The starting design was a helical minibinder of 91 residues, set against a flavodoxin-like domain-containing protein from Spirochaetales. Every structure and outcome described here was computed, and none rests on a binding measurement.

Target sequence (possibly one domain of the protein): MAQGIIVYVTRTGNCRKLAELAAKETGFPVHEVQDLVNRKGLWGWLKAGFQASTGTASPIKEAELNLAEPDTIILVYPVWASSVCPPIRTWLRKHTKEIQNKKIGLITSNLGSPGERVRASFEREFYPLKAFTVIQERETETERLQKVRIFIENLLKN

Starting design: SDREMLQPYVEELSEAAAVSDEEEFREKARKIFAKVKSKRLRKKLKELFLEDLDLLEGIGKRYKKQFGKNKDFYSKFIKQVKMAKKVTKEL

The predicted pose of the binder on its target:
Amino acid sequence: MAQGIIVYVTRTGNCRKLAELAAKETGFPVHEVQDLVNRKGLWGWLKAGFQASTGTASPIKEAELNLAEPDTIILVYPVWASSVCPPIRTWLRKHTKEIQNKKIGLITSNLGSPGERVRASFEREFYPLKAFTVIQERETETERLQKVRIFIENLLKN
Amino acid sequence: SDREMLQPYVEELSEAAAVSDEEEFREKARKIFAKVKSKRLRKKLKELFLEDLDLLEGIGKRYKKQFGKNKDFYSKFIKQVKMAKKVTKEL
């Protein structure tokens, strides 16, 4: 079986739920990256957007992690301003030598940013994605599950 | 000062507004205002929160214009601020 890990950031819990859904479907363990910048409330939300818009990385907290064995990474994070969210930038830069040649897939959550822009932003800054999906806040749980399953099929095929 | 004493409630309202739809925010806001027993201080809390919301809306609109690639994010933010203003004015 392919060895993988799911790495997520969440502001409101939505991306935790998506990460747990992907974990249930793959059996991969889940790894939370905590954003140490206060993102709570309306001021925190506006700051998140501004920092994402300007390409800012933010300090993080995470449990110790061994990336030697997984060949597959699933990133799960909220879309802030069609950009890579600041704590994920930090995580990717920290681990870039360990992960740059792995299969990388991205699940994002947003309200309507075009998927092309979100994917392009990540790939411009980091690596090609093997699989990508956008989960919109208005989608039903059935629609989310279907998108996640198609994503996993694409990520794990040969 | 009144601001210092009320700031935790302003923050609580702000947190509720960021994660709630209109009906959820209305319920949470009623509970938060109820924690402030003085009629004078409740009026002041409403004023302080509305001042923050006005400022947040203005900044959000400026960022929406400045970061046009990211306009959908700022549009959602502005919509939420406007919802919070509407509910707060009705309290």
């Amino acid at each position: 079986m392919a060895q993988g890990i799911i790495v997520y950031v969440t502001r409101t819990g939505n991306c935790r739920k998506l990460a747990e859904l992907a974990a249930k479907e793959t059996g991969f363990p889940v790894h939370e990256v905590q954003d140490l910048v206060n993102r709570k409330g309306l001021w925190g939300w506006l700051k998140a957007g501004f920092q994402a818009s300007t390409g800012t990385a933010s300090p993080i907290k995470e449990a110790e992690l061994n990336l030697a064995e997984p060949d597959t990474i699933i990133l799960v994070y909220p879309v802030w301003a069609s950009s890579v969210c600041p704590p994920i930038r930090t995580w990717l830069r920290k681990h870039t030598k360990e992960i740059q040649n792995k299969k990388i897939g991205l699940i994002t959550s947003n309200l309507g940013s075009p998927g092309e822009r979100v994917r392009a932003s990540f790939e411009r800054e980091f690596y090609p994605l093997k699989a990508f999906t956008v989960i919109q806040e208005r989608e039903t749980e059935t629609e989310r599950l279907q998108k996640v399953r198609i994503f996993i099929e694409n990520l794990l095929k040969n | 000062s009144d601001r210092e004493m009320l700031q935790p409630y302003v923050e609580e309202l702000s947190e509720a507004a960021a994660v709630s739809d209109e009906e959820e925010f209305r319920e949470k806001a009623r509970k938060i205002f109820a924690k402030v027993k003085s009629k004078r201080l409740r009026k002041k809390l409403k004023e302080l929160f509305l001042e923050d919301l006005d400022l947040l809306e203005g900044i959000g609109k400026r960022y929406k214009k400045q970061f046009g690639k990211n306009k959908d994010f700022y549009s959602k933010f502005i919509k939420q601020v406007k919802m919070a203003k509407k509910v707060t004015k009705e309290l």

The binder's first, third and fourth helices gathered around a largely hydrophobic helical stretch of the target, running from Leu42 to Thr54. Helix 1 met the beginning of this stretch at target Gly41 and Leu42. Helix 3 lay along target Trp43, Leu46 and Phe50, and the following loop reached target Ser53 and Thr54. Helix 4 covered target Trp45 and Gly49 and extended to the target loops bearing Trp80, Ala81 and Leu111. Each design was made from the best one so far, called the parent, and compared with it.

## Design 1: Ser14Trp

Ser14, in binder helix 1, formed a hydrogen bond to the backbone of target Leu42. Replacing it with tryptophan was predicted to weaken binding, and the mutation was dropped. The indole rested on target Trp43, while the link to Leu42 now ran from backbone to backbone. The added aromatic contact may not have repaid the loss of a small polar side chain at the start of the target helix.

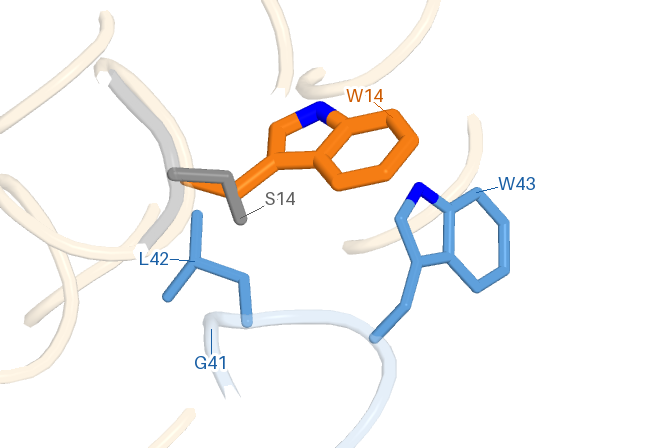
Ser14Trp beside target Gly41, Leu42 and Trp43, with the old side chain gray, the new one orange and target residues blue. In every panel, a dashed line is a polar contact in that particular model; the text follows the consensus of the predictions, so the two can differ.

## Design 2: Gly58Ala

Gly58, in binder helix 3, had no lasting contact with the target and was changed to alanine. The design scored level with the parent and was not kept. Alanine made no steady contact either. It generally suits a helix better than glycine does, but no such benefit showed here.

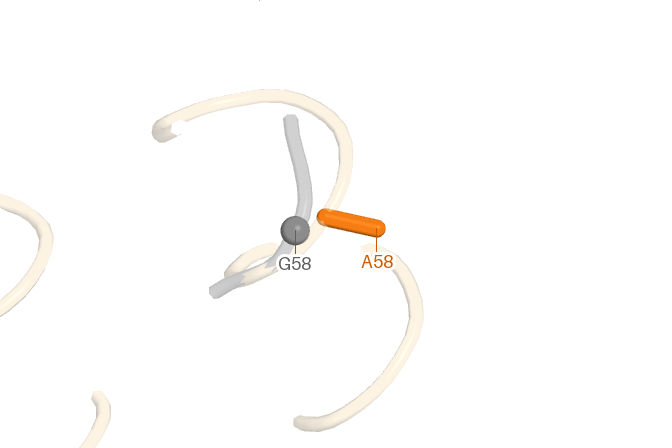
Gly58Ala, with no target residue near enough to be drawn.

## Design 3: Tyr63Trp

Tryptophan replaced binder Tyr63, which lay in helix 3 against target Leu46 and Phe50. The calculation had no clear preference, so tyrosine stayed. The new ring touched the same residues, suggesting that this hydrophobic patch had little use for a larger aromatic surface.

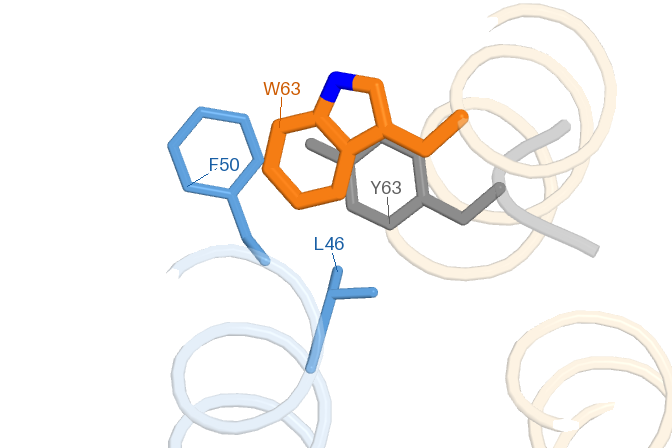
Tyr63Trp with target Leu46 and Phe50.

## Design 4: Ser14Trp and Asp72Tyr

Binder Ser14, hydrogen-bonded to the backbone of target Leu42, again became tryptophan. Asp72 in binder helix 4, which only grazed target Ser113 and Pro114, became tyrosine. The pair scored far below the parent and was discarded. No reliable bound arrangement emerged, so contacts could not explain the result. Since Ser14Trp alone had cost less, Asp72Tyr probably added to the penalty, at least in this combination.

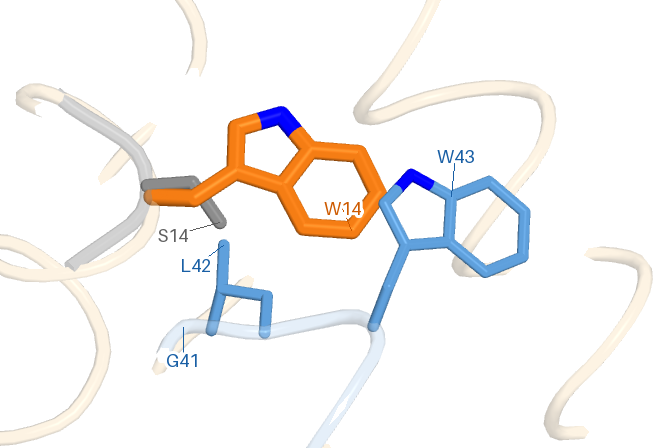
Ser14Trp laid onto the parent's pose, near target Gly41, Leu42 and Trp43.

## Design 5: Phe73Leu

Phe73, in binder helix 4, sat among target Trp45, Gly49, Trp80 and Ala81, bridging the target helix and a neighboring loop. Its mutation to leucine was strongly disfavored by the calculation, and the parent stood. The variant could not be placed on the target with confidence. Leucine is hydrophobic too, so the site probably depended on the reach and flat face of an aromatic ring.

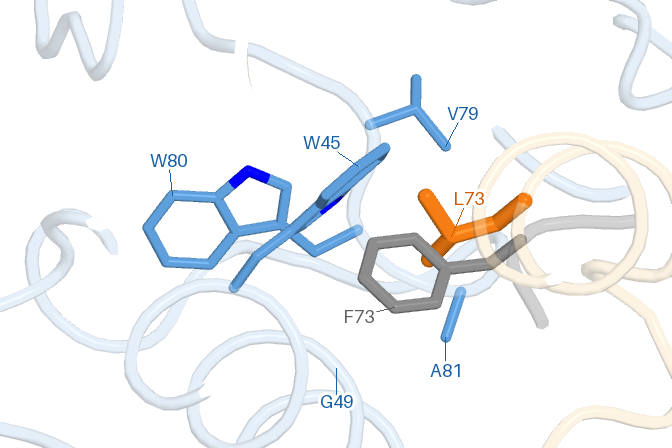
Phe73Leu superimposed on the parent's pose, among target Trp45, Gly49, Trp80 and Ala81.

## Design 6: Lys76Met

Binder Lys76, in helix 4, leaned on target Trp45 and Leu111. Exchanging it for methionine left predicted binding about the same, and lysine was retained. Methionine met the same partners, which suggested that the lysine's hydrocarbon stem supplied the contact and its charge mattered little.

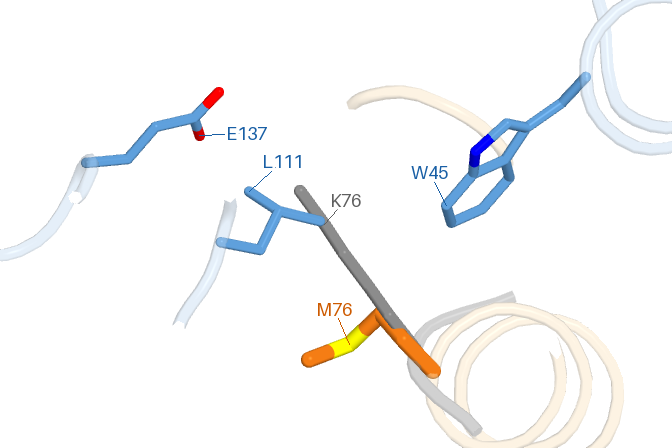
Lys76Met near target Trp45, Leu111 and Glu137.

## Design 7: Phe67His

Histidine took the place of Phe67, a binder loop residue covering target Phe50, Ser53 and Thr54. The design scored close to the parent and did not replace it. Histidine touched only Phe50, and binder Asn70 and Tyr74 lost their hydrogen bonds to the target backbone. These losses left the even result unexplained.

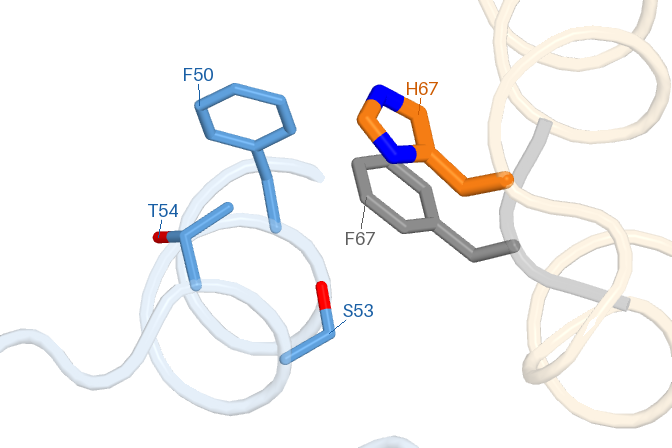
Phe67His beside target Phe50, Ser53 and Thr54.

## Design 8: Lys76Arg

Binder Lys76, lying against target Trp45 and Leu111, was next changed to arginine. This was neither favored nor disfavored, and it was not carried forward. Arginine preserved the packing and the positive charge, and its broader head group apparently found nothing further to engage.

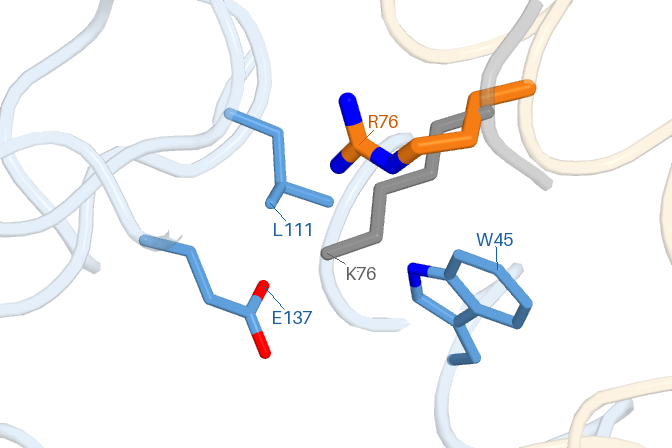
Lys76Arg with target Trp45, Leu111 and Glu137.

## Design 9: Ala17Met

Ala17, in binder helix 1, touched target Leu42. Lengthening it to methionine was predicted to weaken binding, so alanine remained. Methionine reached no new partner, and binder Glu15 lost its contact with target Gly41. That loss also occurred in neutral designs, so crowding beside target Leu42 was a likelier, though unproven, cause.

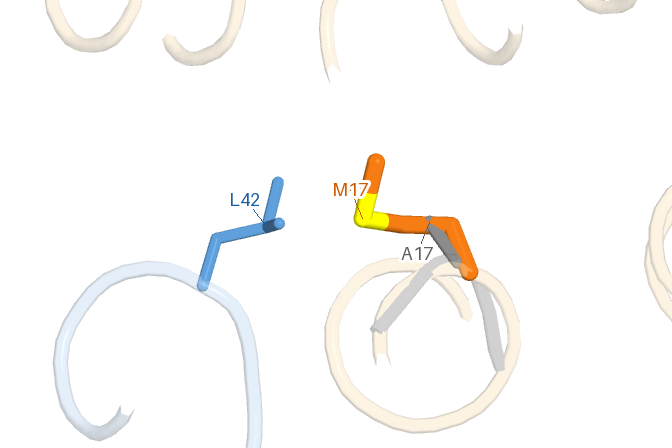
Ala17Met next to target Leu42.

## Design 10: Lys76Val

Short, branched valine replaced binder Lys76 at its contact with target Trp45 and Leu111. The design scored on a par with the parent, which was kept. Valine still reached both residues. Together with methionine and arginine, it suggested a position that accepted nonpolar contact from quite different side chains.

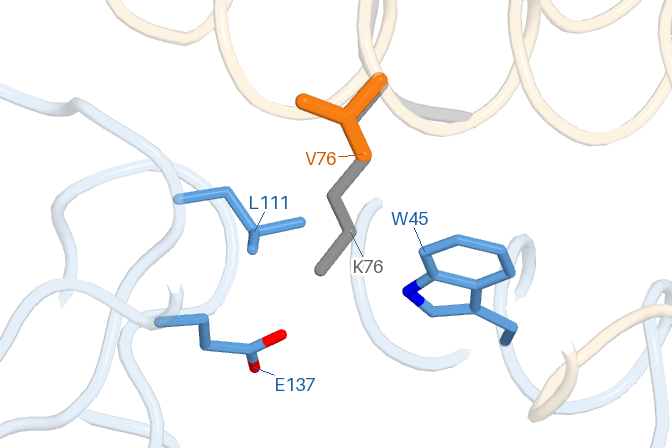
Lys76Val beside target Trp45, Leu111 and Glu137.

## Design 11: Ser14Asp and Asp52Val

Binder Ser14, the hydrogen-bond partner of the target Leu42 backbone, became aspartate. Asp52 in binder helix 3, which merely brushed target Trp43, became valine. Predicted binding hardly changed, and neither mutation was adopted. Aspartate kept a hydrogen bond to that backbone and fitted against target Gly41 and Leu42, while valine settled on Trp43. Aspartate, like serine, often caps the start of a helix and may have done so here, although opposing effects of the two mutations could not be excluded.

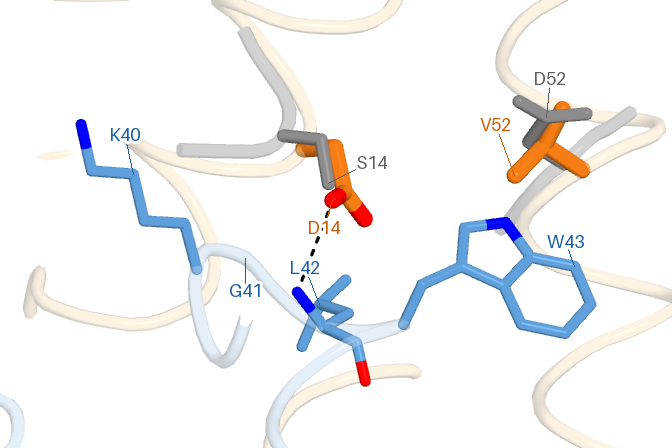
Ser14Asp and Asp52Val with target Lys40, Gly41, Leu42 and Trp43.

## Design 12: Phe73Tyr

This mutation added a hydroxyl to binder Phe73, the ring lodged among target Trp45, Gly49, Trp80 and Ala81. It was predicted to strengthen binding, and the design became the parent. Tyrosine preserved the ring's packing and formed hydrogen bonds to the backbone of target Trp45 and Gly49. Elsewhere, binder Val81 came against target Leu42. Burying a hydroxyl is costly unless it finds partners, and the gain probably arose because the target backbone offered them without displacing the ring.

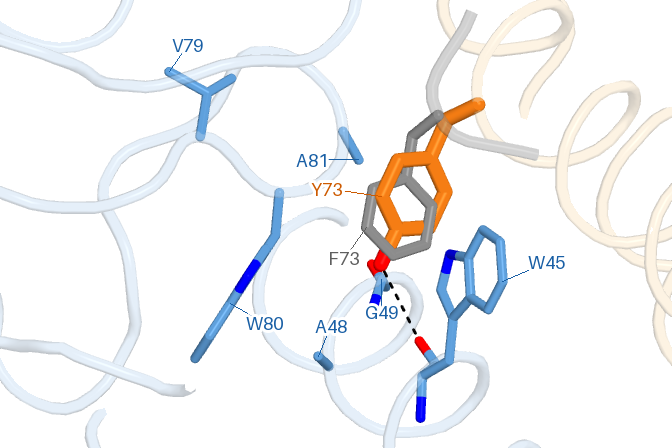
Phe73Tyr among target Trp45, Gly49, Trp80 and Ala81.

## Design 13: Phe67Trp and Gln80Lys

Binder Phe67, over target Phe50, Ser53 and Thr54, was enlarged to tryptophan. Gln80 in binder helix 4, which rested on target Trp45, became lysine. The design scored below its Tyr73 parent and was set aside. Both new residues kept the old partners, so the contacts offered no explanation, and neither mutation could be singled out.

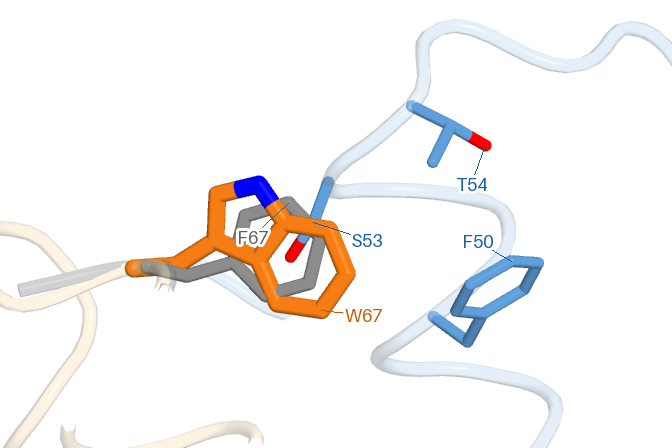
Phe67Trp with target Phe50, Ser53 and Thr54.

## Design 14: Ile59Met

Methionine replaced Ile59 in binder helix 3, where it met target Trp43 and Leu46. The calculation rated the two designs about equally, leaving the parent in place. Methionine held the same contacts, so the exact shape of isoleucine seemed unnecessary.

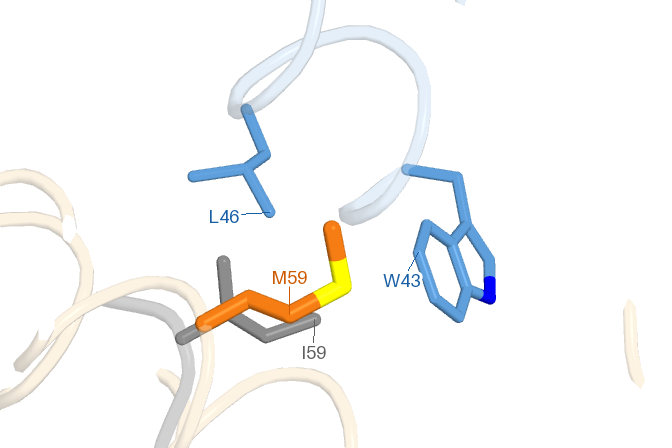
Ile59Met beside target Trp43 and Leu46.

## Design 15: Tyr73Phe and Gln80Lys

Binder Tyr73, hydrogen-bonded to the backbone of target Trp45 and Gly49, was returned to phenylalanine, while binder Gln80, on target Trp45, became lysine. The calculation disfavored the pair, and the parent was retained. Phenylalanine lacked those hydrogen bonds and no longer touched target Trp80, whereas lysine stayed on Trp45. Loss of the hydroxyl was a plausible cause, given design 12, but Gln80Lys had also been part of design 13 and may have contributed.

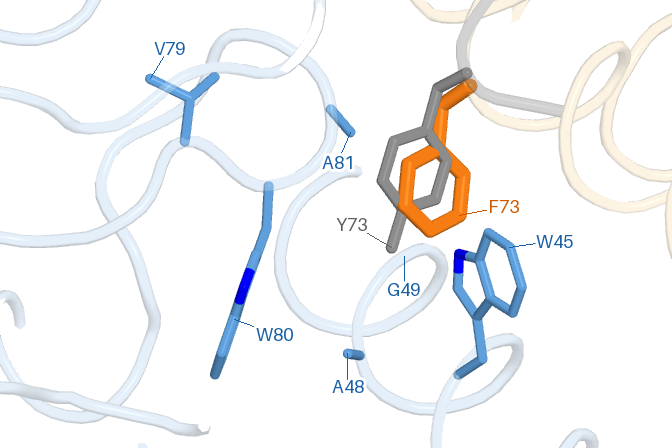
Tyr73Phe among target Trp45, Gly49, Trp80 and Ala81.

## Design 16: Asn70Gln

Binder loop residue Asn70 touched target Ala81 and hydrogen-bonded to its backbone. Extending it to glutamine made little difference to predicted binding, and asparagine stayed. Glutamine kept the contact without the hydrogen bond, which therefore seemed to contribute little.

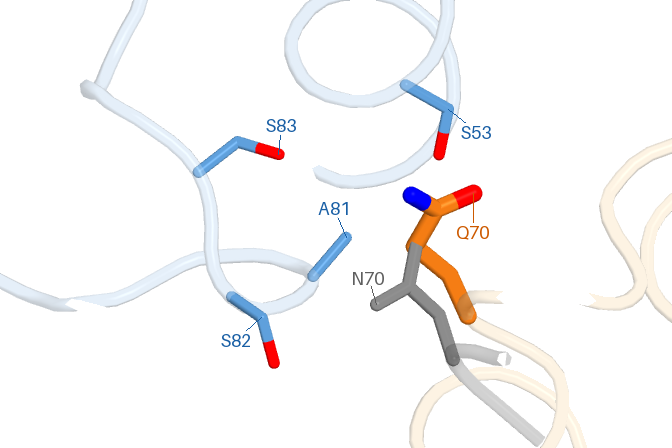
Asn70Gln near target Ser53, Ala81, Ser82 and Ser83.

## Design 17: Tyr63His and Phe67Leu

Histidine replaced binder Tyr63, on target Leu46 and Phe50, and leucine replaced binder Phe67, on target Phe50, Ser53 and Thr54. Together they were predicted to weaken binding and were not kept. Histidine retained its partners, but leucine only skimmed Phe50 and Ser53, and binder Tyr74 lost its hold on target Gly49. Thinner hydrophobic cover around target Phe50 may have been responsible, though the share of each mutation was unknown.

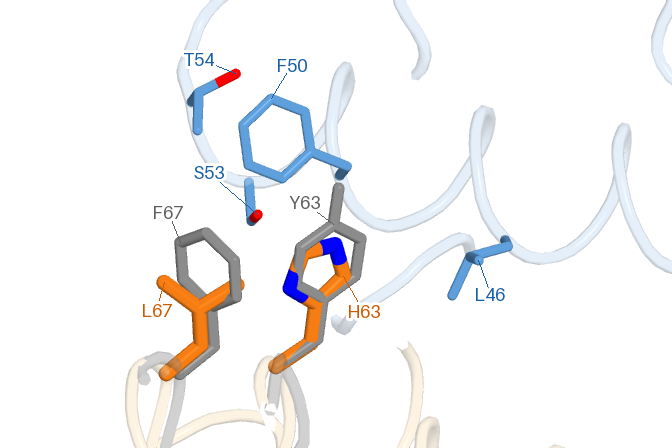
Tyr63His and Phe67Leu with target Leu46, Phe50, Ser53 and Thr54.

## Design 18: Ile59Thr and Tyr63Val

Two residues a turn apart in binder helix 3 were shortened. Ile59, against target Trp43 and Leu46, became threonine, and Tyr63, against target Leu46 and Phe50, became valine. The design scored above the parent, and both mutations were carried forward. The new side chains kept the same partners. Binder Tyr73 gained a further hydrogen bond to target Trp45, while binder Lys76 ceased to lie against that residue. The smaller side chains may have let the binder settle more snugly, but neither was tested alone.

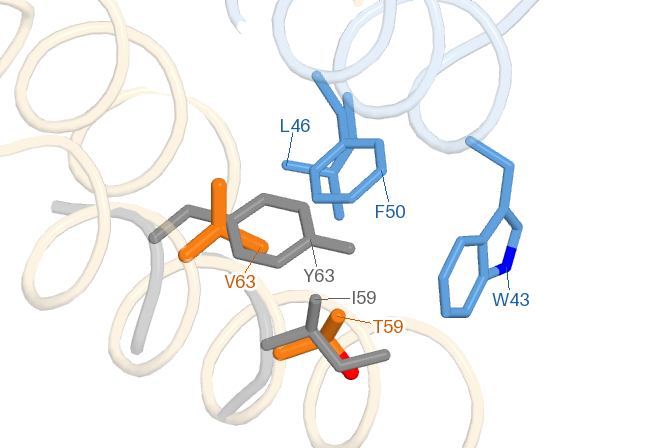
Ile59Thr and Tyr63Val beside target Trp43, Leu46 and Phe50.

## The final design and the target's preferences

Design 18 was the best overall, carrying Ile59Thr, Tyr63Val and Phe73Tyr. It scored far above the starting design, and its interface was predicted with moderate confidence.

Final design: SDREMLQPYVEELSEAAAVSDEEEFREKARKIFAKVKSKRLRKKLKELFLEDLDLLEGTGKRVKKQFGKNKDYYSKFIKQVKMAKKVTKEL

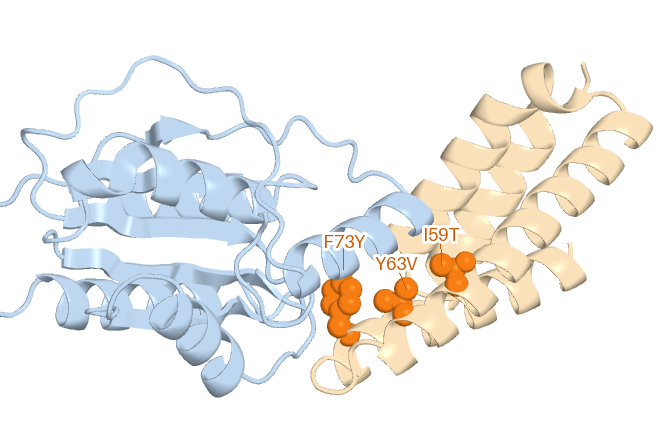
The final complex, with the target pale blue, the binder pale orange and the side chains from Ile59Thr, Tyr63Val and Phe73Tyr as orange spheres.

Most clearly, the predictions favored an aromatic ring at binder position 73, preferably tyrosine, which could both pack among target Trp45, Gly49 and Trp80 and hydrogen-bond to the helix backbone. Binder Leu55, Leu56, Tyr74 and Phe77 supplied much of the remaining modelled interface, although they were never varied. Along target Trp43, Leu46 and Phe50, the calculation preferred compact, branched threonine and valine together at binder positions 59 and 63, and extra bulk at 63 brought nothing.

In binder helix 1, the predictions favored a small hydrogen-bonding residue at 14 and alanine at 17. Phenylalanine at 67 was not bettered, while 76 tolerated varied side chains. The changes to avoid, as computed, were leucine at 73 and bulky residues at 14 or 17, beside target Leu42. Asp72Tyr, Gln80Lys, Tyr63His, Phe67Leu and Phe67Trp also warranted caution, though each was disfavored only in combination with another mutation.